A histidine on one strand of the target, the VOC domain-containing protein from Enterocloster bolteae, sits where two loops of the starting nanobody converge. Its ring can both meet hydrophobic side chains and form hydrogen bonds. All structures and outcomes here are computed, so real binding may differ.

Target: MKEGSGLHHVALNVPDINKKMNLFKNVFGMAVTEIDGPDECPRQVWFDGGIQLISHPEDKGCSIAHIALTSRELKNYVTASEEFGADTLPRGENWLHFPDRLVIELMCEAENRSEVKSGQ

Starting nanobody: QVQLQESGGGLVQAGDSLRLSCAASGRYVDLYDLGWFRQAPGKEREFVAGISWDGDSTHYADFVKGRFTISRDNVKNTVYLQMNSLKPEDTAVYYCAAVVGVSLRYATDEDAYWGQGTQVTVSS

Here is the predicted structure of the unmutated complex.
Amino acid sequence: MKEGSGLHHVALNVPDINKKMNLFKNVFGMAVTEIDGPDECPRQVWFDGGIQLISHPEDKGCSIAHIALTSRELKNYVTASEEFGADTLPRGENWLHFPDRLVIELMCEAENRSEVKSGQ
Amino acid sequence: QVQLQESGGGLVQAGDSLRLSCAASGRYVDLYDLGWFRQAPGKEREFVAGISWDGDSTHYADFVKGRFTISRDNVKNTVYLQMNSLKPEDTAVYYCAAVVGVSLRYATDEDAYWGQGTQVTVSS
């Protein structure tokens, strides 16, 4: 078993989600795996290449919303992260908010499961 | 964990002004984006206004049309909604919300800490 976490995805706040979705699909060749919201104006989009887009039309540029990490030691990492000032967020105990505004989603590694649950 | 408490609601006449307040407390509360939603009877909760954690960015729903102004006091950790030129259509329960890492405009119930709400009633 791996001893450390792996990167699962990076979530980006984007002002024009349709334009950015087309960039990752048509230029970088990533497949959409899930859409949240109306087809023509999604709230969020996930790609198989490890990109999540979050619509933030009020922003003037892109920014990182959160980083999702895989782990087989989820509870241990939540506990250990408290030493670095982590606080949990409303979405769940696996969502960590740090004093420098870093947000980490911890995802359990899926082994032979029919579905990987999407992170938000 | 963040706690939010709204105040300042009431019954007013069309054309009047109200100022809503939301006191935020808890761990890292100064790092949260804060905002206001509203819910009229029989309707879905809708975004009204938001302000970034540092106060540099504000956002408004289209229906606001310059009538409302959001601001925050980072010393008191309080967000305000100044509502001018109130209309009967503004009648609703107004909720304060706190998020980090997600957009306020599209926040779901699970994304945010929520207050209990304050009633605003605008009579014609």
């Amino acid at each position: 078993m791996k001893e450390g976490s792996g990167l699962h995805h990076v979530a980006l706040n984007v002002p024009d989600i349709n334009k950015k979705m087309n960039l990752f699909k048509n230029v970088f060749g990533m497949a959409v795996t899930e859409i949240d919201g109306p087809d023509e104006c999604p709230r969020q989009v996930w790609f198989d290449g490890g990109i999540q887009l979050i619509s933030h039309p009020e922003d003037k540029g892109c920014s990182i919303a959160h980083i999702a990490l895989t782990s087989r030691e989820l509870k241990n990492y939540v506990t250990a992260s408290e030493e670095f000032g982590a606080d949990t967020l409303p979405r769940g105990e696996n969502w960590l908010h740090f004093p420098d505004r870093l947000v980490i989603e911890l995802m359990c590694e899926a082994e032979n499961r029919s579905e990987v649950k999407s992170g938000q | 964990q963040v706690q939010l408490q709204e105040s300042g609601g009431g019954l007013v006449q069309a054309g009047d002004s109200l100022r809503l307040s939301c006191a935020a407390s808890g761990r890292y509360v100064d790092l949260y984006d804060l905002g206001w939603f509203r819910q009229a009877p029989g309707k879905e909760r809708e975004f009204v206004a938001g302000i970034s954690w540092d106060g540099d960015s504000t956002h408004y729903a289209d229906f606001v049309k310059g009538r409302f102004t959001i601001s925050r006091d980072n010393v008191k950790n309080t967000v305000y909604l100044q509502m001018n030129s109130l209309k009967p259509e503004d009648t609703a329960v107004y909720y304060c919300a706190a998020v980090v890492g997600v957009s306020l405009r599209y926040a779901t119930d699970e994304d945010a800490y929520w207050g209990q709400g304050t009633q605003v009633t605008v009579s014609s």

Numbering runs sequentially along each chain rather than following an antibody scheme. The histidine is target H97, touched by the binder's L31 and Y32 in CDR1 and V100 in CDR3. Target E58, R91 and R101 offer charges around it. Replacements always refer to the binder.

## Design 1: positions 33 and 103

D33→S/S103→A is expected to reduce affinity relative to the start. D33 in CDR1 forms a salt bridge with target R101, and S103 in CDR3 rests against target H56. Serine cannot supply that charge, a plausible cost, but the model finds no reliable pose and the two replacements cannot be separated.

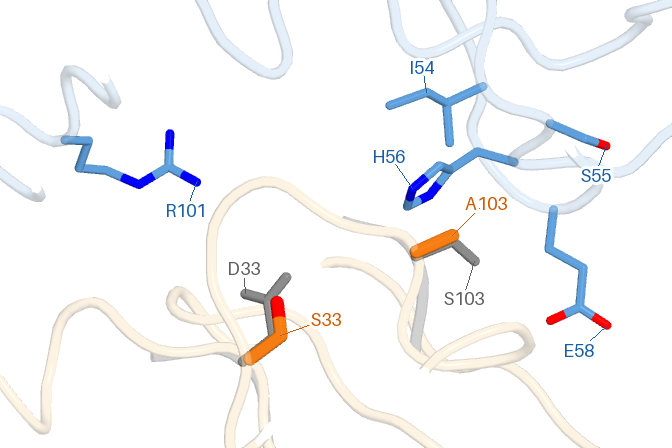
D33→S/S103→A near target H56 and R101, with old side chains gray, new ones orange and target residues blue. Dashes in these pictures mark polar contacts in a single prediction; some don't hold up in repeat predictions, and the text doesn't count them.

## Design 2: position 106

Y106→D leaves predicted affinity about the same. The CDR3 tyrosine lies against target R43, S55 and P57, which the shorter aspartate only grazes. The ring apparently contributes little.

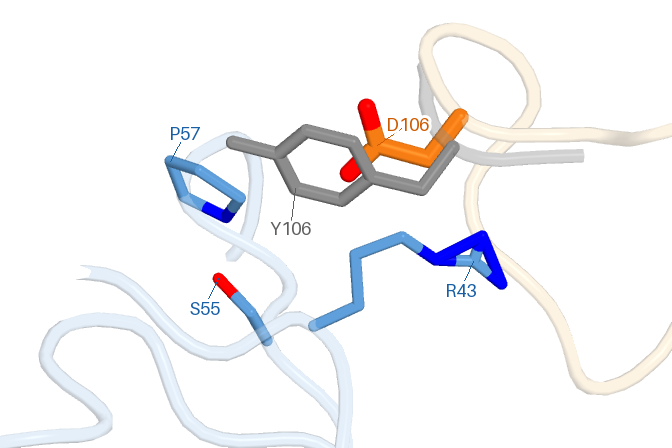
Y106→D beside target R43, S55 and P57.

## Design 3: position 59

H59→N comes out level in the prediction. This CDR2 position keeps touching target E58 and adds a backbone hydrogen bond to it, without evident benefit.

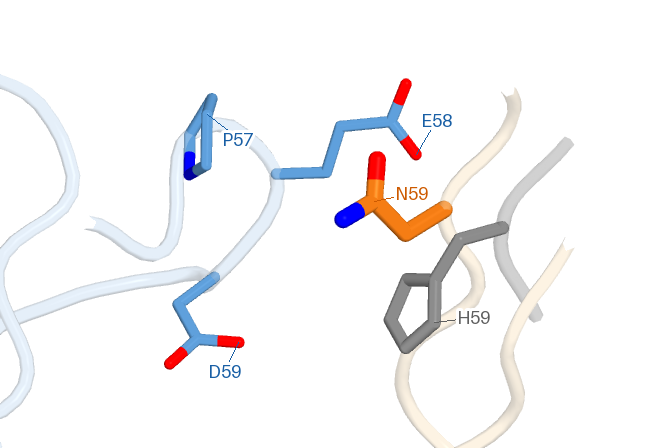
H59→N beside target P57, E58 and D59.

## Design 4: positions 32 and 112

Y32→T/A112→S is predicted to bind far more weakly. Y32 covers target L89 and H97, whereas A112 in CDR3 just brushes target P90. Losing the aromatic ring is the likelier cause, though neither replacement is tested alone and the new pose is too uncertain to read.

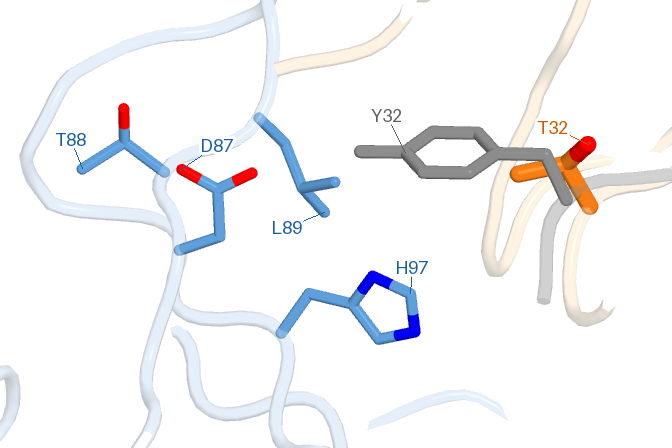
Y32→T near target L89 and H97.

## Design 5: positions 103 and 106

With S103→P/Y106→D, predicted affinity hardly moves. Proline keeps the contact with target H56 and also reaches the hydrophobic I54, while the aspartate finds no lasting partner. Binder H59 gains a hydrogen bond to target E58, yet nothing adds up to an advantage.

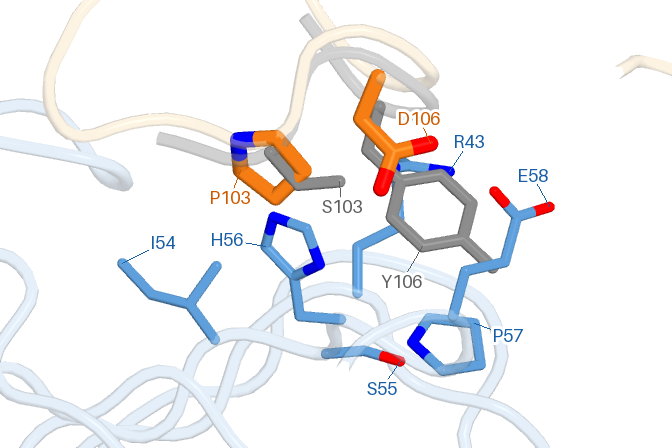
S103→P/Y106→D near target R43, I54 and H56.

## Design 6: position 113

Y113→F is expected to neither help nor hurt. Removing the hydroxyl from this CDR3 residue costs a hydrogen bond to the backbone of target T88, but the ring stays against P90. The bond seems dispensable, or is offset by new contacts elsewhere, including a hydrogen bond from binder Y32 to target H97.

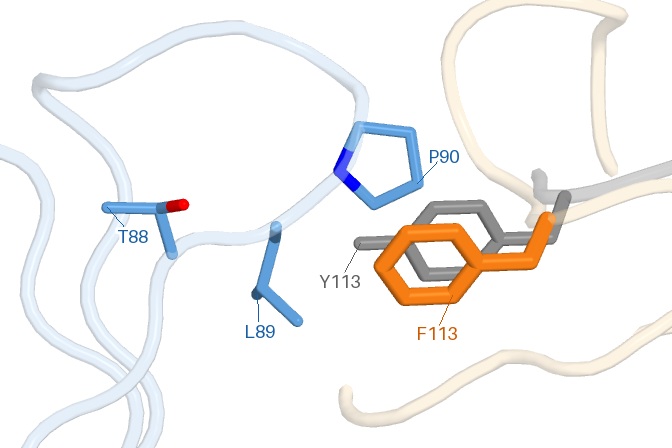
Y113→F beside target T88, L89 and P90.

## Design 7: positions 59 and 112

H59→N/A112→Y ties with the start in the prediction. N59 again makes its backbone hydrogen bond to target E58. Despite its size, Y112 only skims target P90, as alanine does. The starting nanobody remains the best design so far.

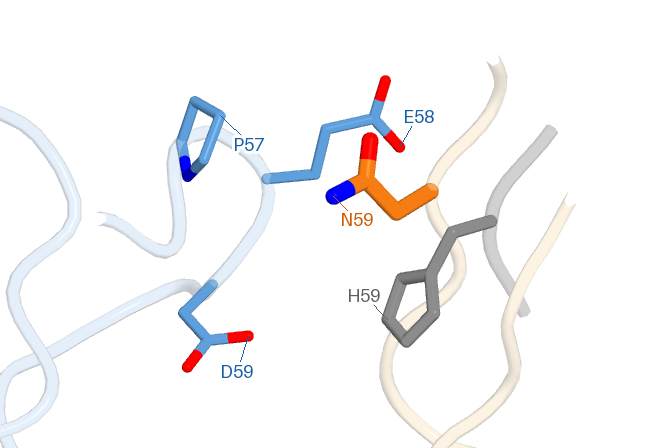
H59→N near target E58.

## Design 8: positions 103 and 106

S103→P/Y106→S is expected to enhance affinity, and both replacements are carried forward. Proline touches target I54 as well as H56 and may stiffen CDR3, while S106 gives up the tyrosine's contacts.

Proline alone cannot take the credit, since it brings no gain alongside D106 in design 5. Neither serine nor aspartate at 106 holds the target steadily in these two designs, so the contacts do not explain the difference.

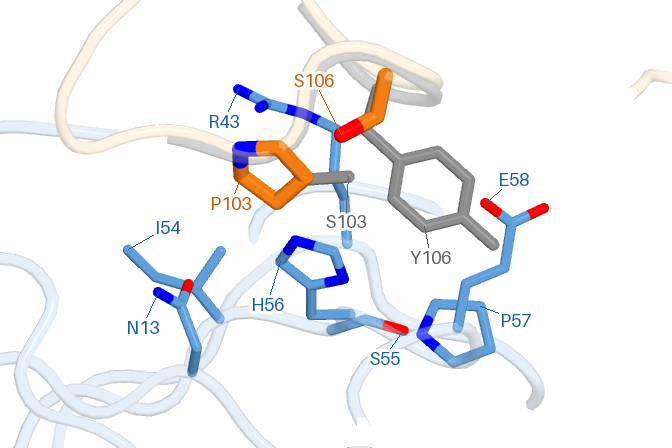
S103→P/Y106→S near target R43, I54 and H56.

## Design 9: positions 101 and 102

Predicted affinity rises sharply with G101→N/V102→W, making this the best design so far. The old CDR3 glycine only grazes target I54, A65 and V103, and the valine has no stable contact.

The asparagine fits against target A65. It hydrogen-bonds to the backbones of target A65 and R101, to the R101 side chain and, through its own backbone, to target N13. Tryptophan lays its broad ring against target Q44 and I54. An underused stretch of loop thus gains both polar anchoring and buried surface, and either could drive the gain.

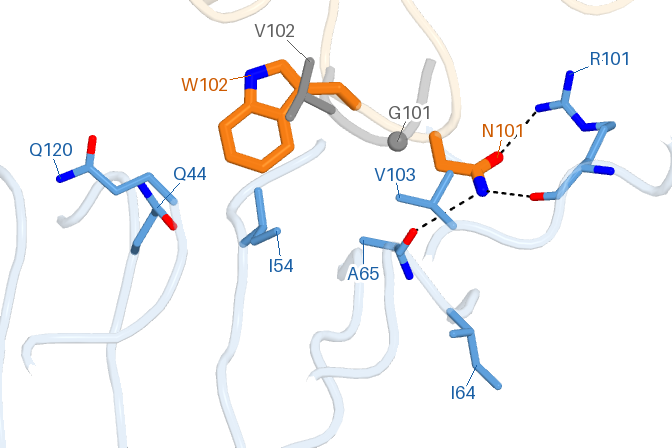
G101→N/V102→W among target Q44, I54, A65 and R101.

## Design 10: position 31

L31→D is predicted to bind more tightly and is kept. Leucine touches target H97, P99 and R101, and its backbone hydrogen-bonds to R101. Aspartate gives up P99 but stays against the other two, hydrogen-bonding to H97 and to the backbone of target R101. A small polar acceptor probably suits this histidine and arginine neighborhood better than a purely hydrophobic group.

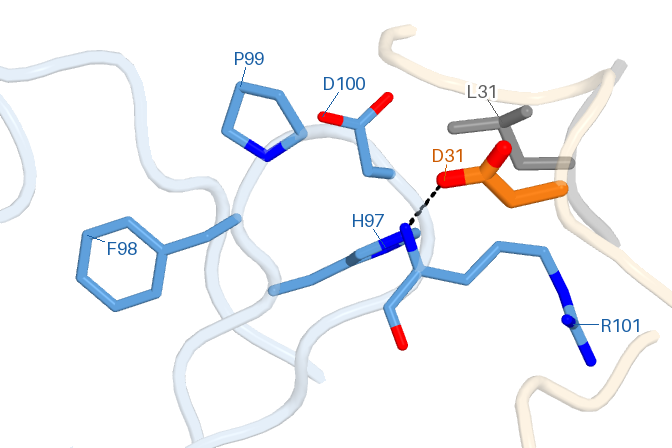
L31→D beside target H97, P99 and R101.

## Design 11: positions 101 and 103

N101→S/P103→S comes out far behind the best design so far in the prediction. S101 keeps the bond to the target A65 backbone and reaches target H66 and V103, but loses the bonds to target N13 and R101. S103 trades target I54 for a hydrogen bond to E58, and binder R105 loses its salt bridge to that glutamate. The loop appears to resettle, and new bonds to target R43 evidently do not compensate.

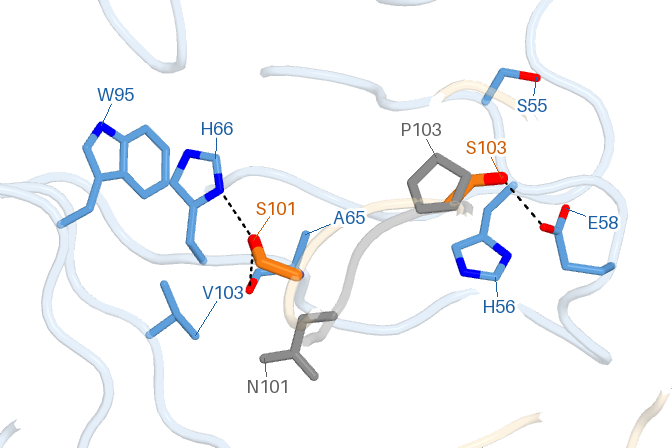
N101→S/P103→S near target H56, E58, A65 and H66.

## Design 12: position 101

N101→Y is expected to hurt. The tyrosine lies against target L89, R91, W95 and V103 and hydrogen-bonds to the R91 backbone, abandoning the asparagine's links to target N13, A65 and R101. This single replacement suggests that the compact polar network is worth more than a broad aromatic contact.

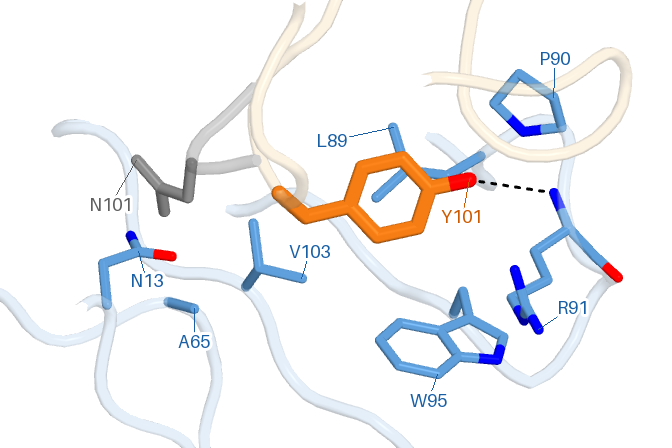
N101→Y among target N13, A65, R91 and W95.

## Design 13: position 110

E110→P leaves predicted affinity essentially unchanged and is not adopted. The CDR3 glutamate makes a salt bridge and a backbone-to-backbone hydrogen bond with target R91, while proline only brushes P90 and R91. Binder D111 still pairs with that arginine, which may explain the tolerance.

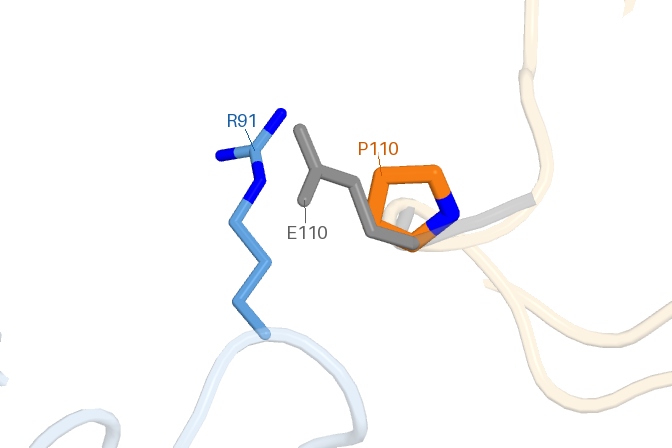
E110→P beside target R91.

## Design 14: positions 101 and 103

Predicted affinity falls steeply with N101→Y/P103→M. Tyrosine again swaps the asparagine's network for target L89, R91, W95 and V103, now without its hydrogen bond. Methionine touches target S55 and H56 but leaves I54. The drop exceeds that of design 12, suggesting that proline's fit or rigidity matters in this loop.

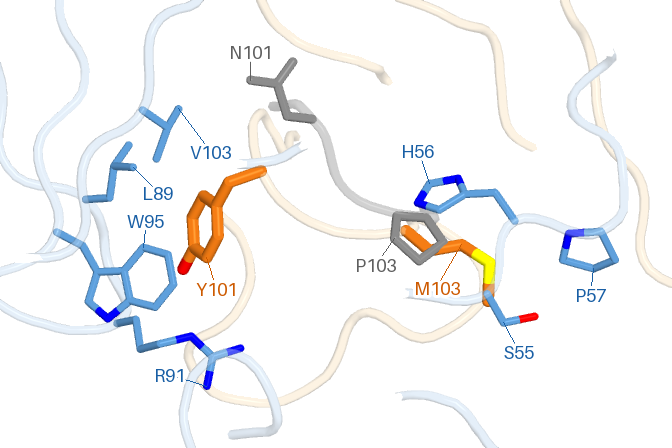
N101→Y/P103→M near target H56, R91 and W95.

## Design 15: positions 28 and 100

Y28→L/V100→F is expected to reduce affinity greatly. In CDR1, leucine keeps target H97 and P99 but loses the tyrosine's contacts with G85 and D87, including a hydrogen bond to the G85 backbone. F100 retains valine's partners, target L89, H97 and V103, and adds target R101.

Binder D31 now forms a salt bridge with that arginine instead of bonding to its backbone, and binder N101 loses target N13. Crowding by the phenylalanine is one possible cause, and the lost tyrosine another.

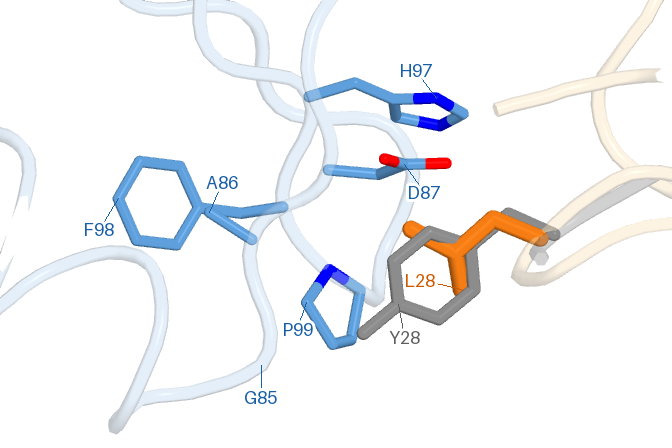
Y28→L near target G85, D87, H97 and P99.

## Design 16: positions 31 and 100

D31→G/V100→T comes out far behind in the prediction. Glycine has only a backbone hydrogen bond to target R101, with no side chain to meet H97. Threonine stays against target L89 and H97 but loses V103 and brings a hydroxyl into a largely hydrophobic spot. Both could contribute.

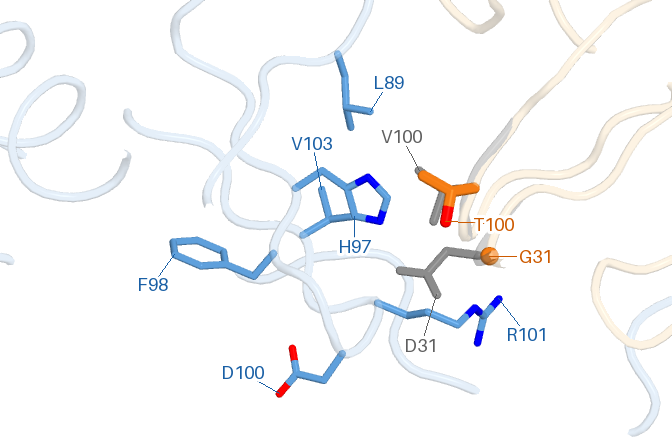
D31→G/V100→T near target L89, H97, R101 and V103.

## What the predictions favor

The best overall is design 10, which carries L31→D/G101→N/V102→W/S103→P/Y106→S. It has a confidently modelled interface and is predicted to bind far more tightly than the start.

Final nanobody: QVQLQESGGGLVQAGDSLRLSCAASGRYVDDYDLGWFRQAPGKEREFVAGISWDGDSTHYADFVKGRFTISRDNVKNTVYLQMNSLKPEDTAVYYCAAVVNWPLRSATDEDAYWGQGTQVTVSS

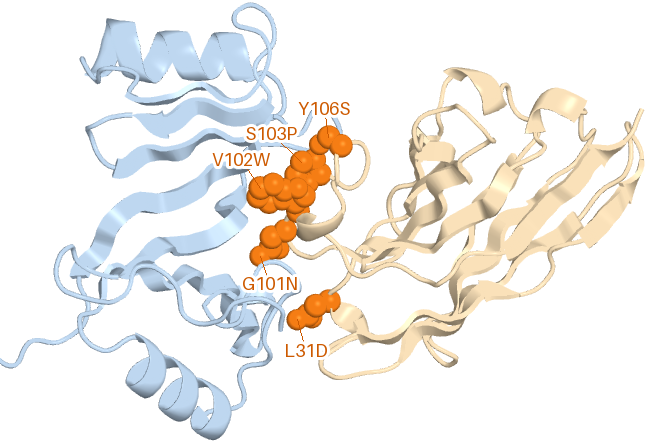
The final complex, with the target pale blue, the binder pale orange and side chains differing from the start as orange spheres.

The predictions favor two anchors. Around target H97, they prefer aspartate at binder position 31, supported by tyrosines at 28 and 32 and a small hydrophobic valine at 100. In CDR3, they prefer asparagine at 101 to bond with target N13, A65 and R101, followed by tryptophan and proline against target I54. Only the preferences at 31 and 101 rest on single replacements, and the others come from paired changes.

Binder positions 59, 106, 110 and 113 look more forgiving, although serine at 106 fares better than aspartate alongside P103. The predictions argue against shrinking the CDR1 side chains around target H97, disturbing V100 or the established P103, and trading the hydrogen bonds of binder N101 for bulk.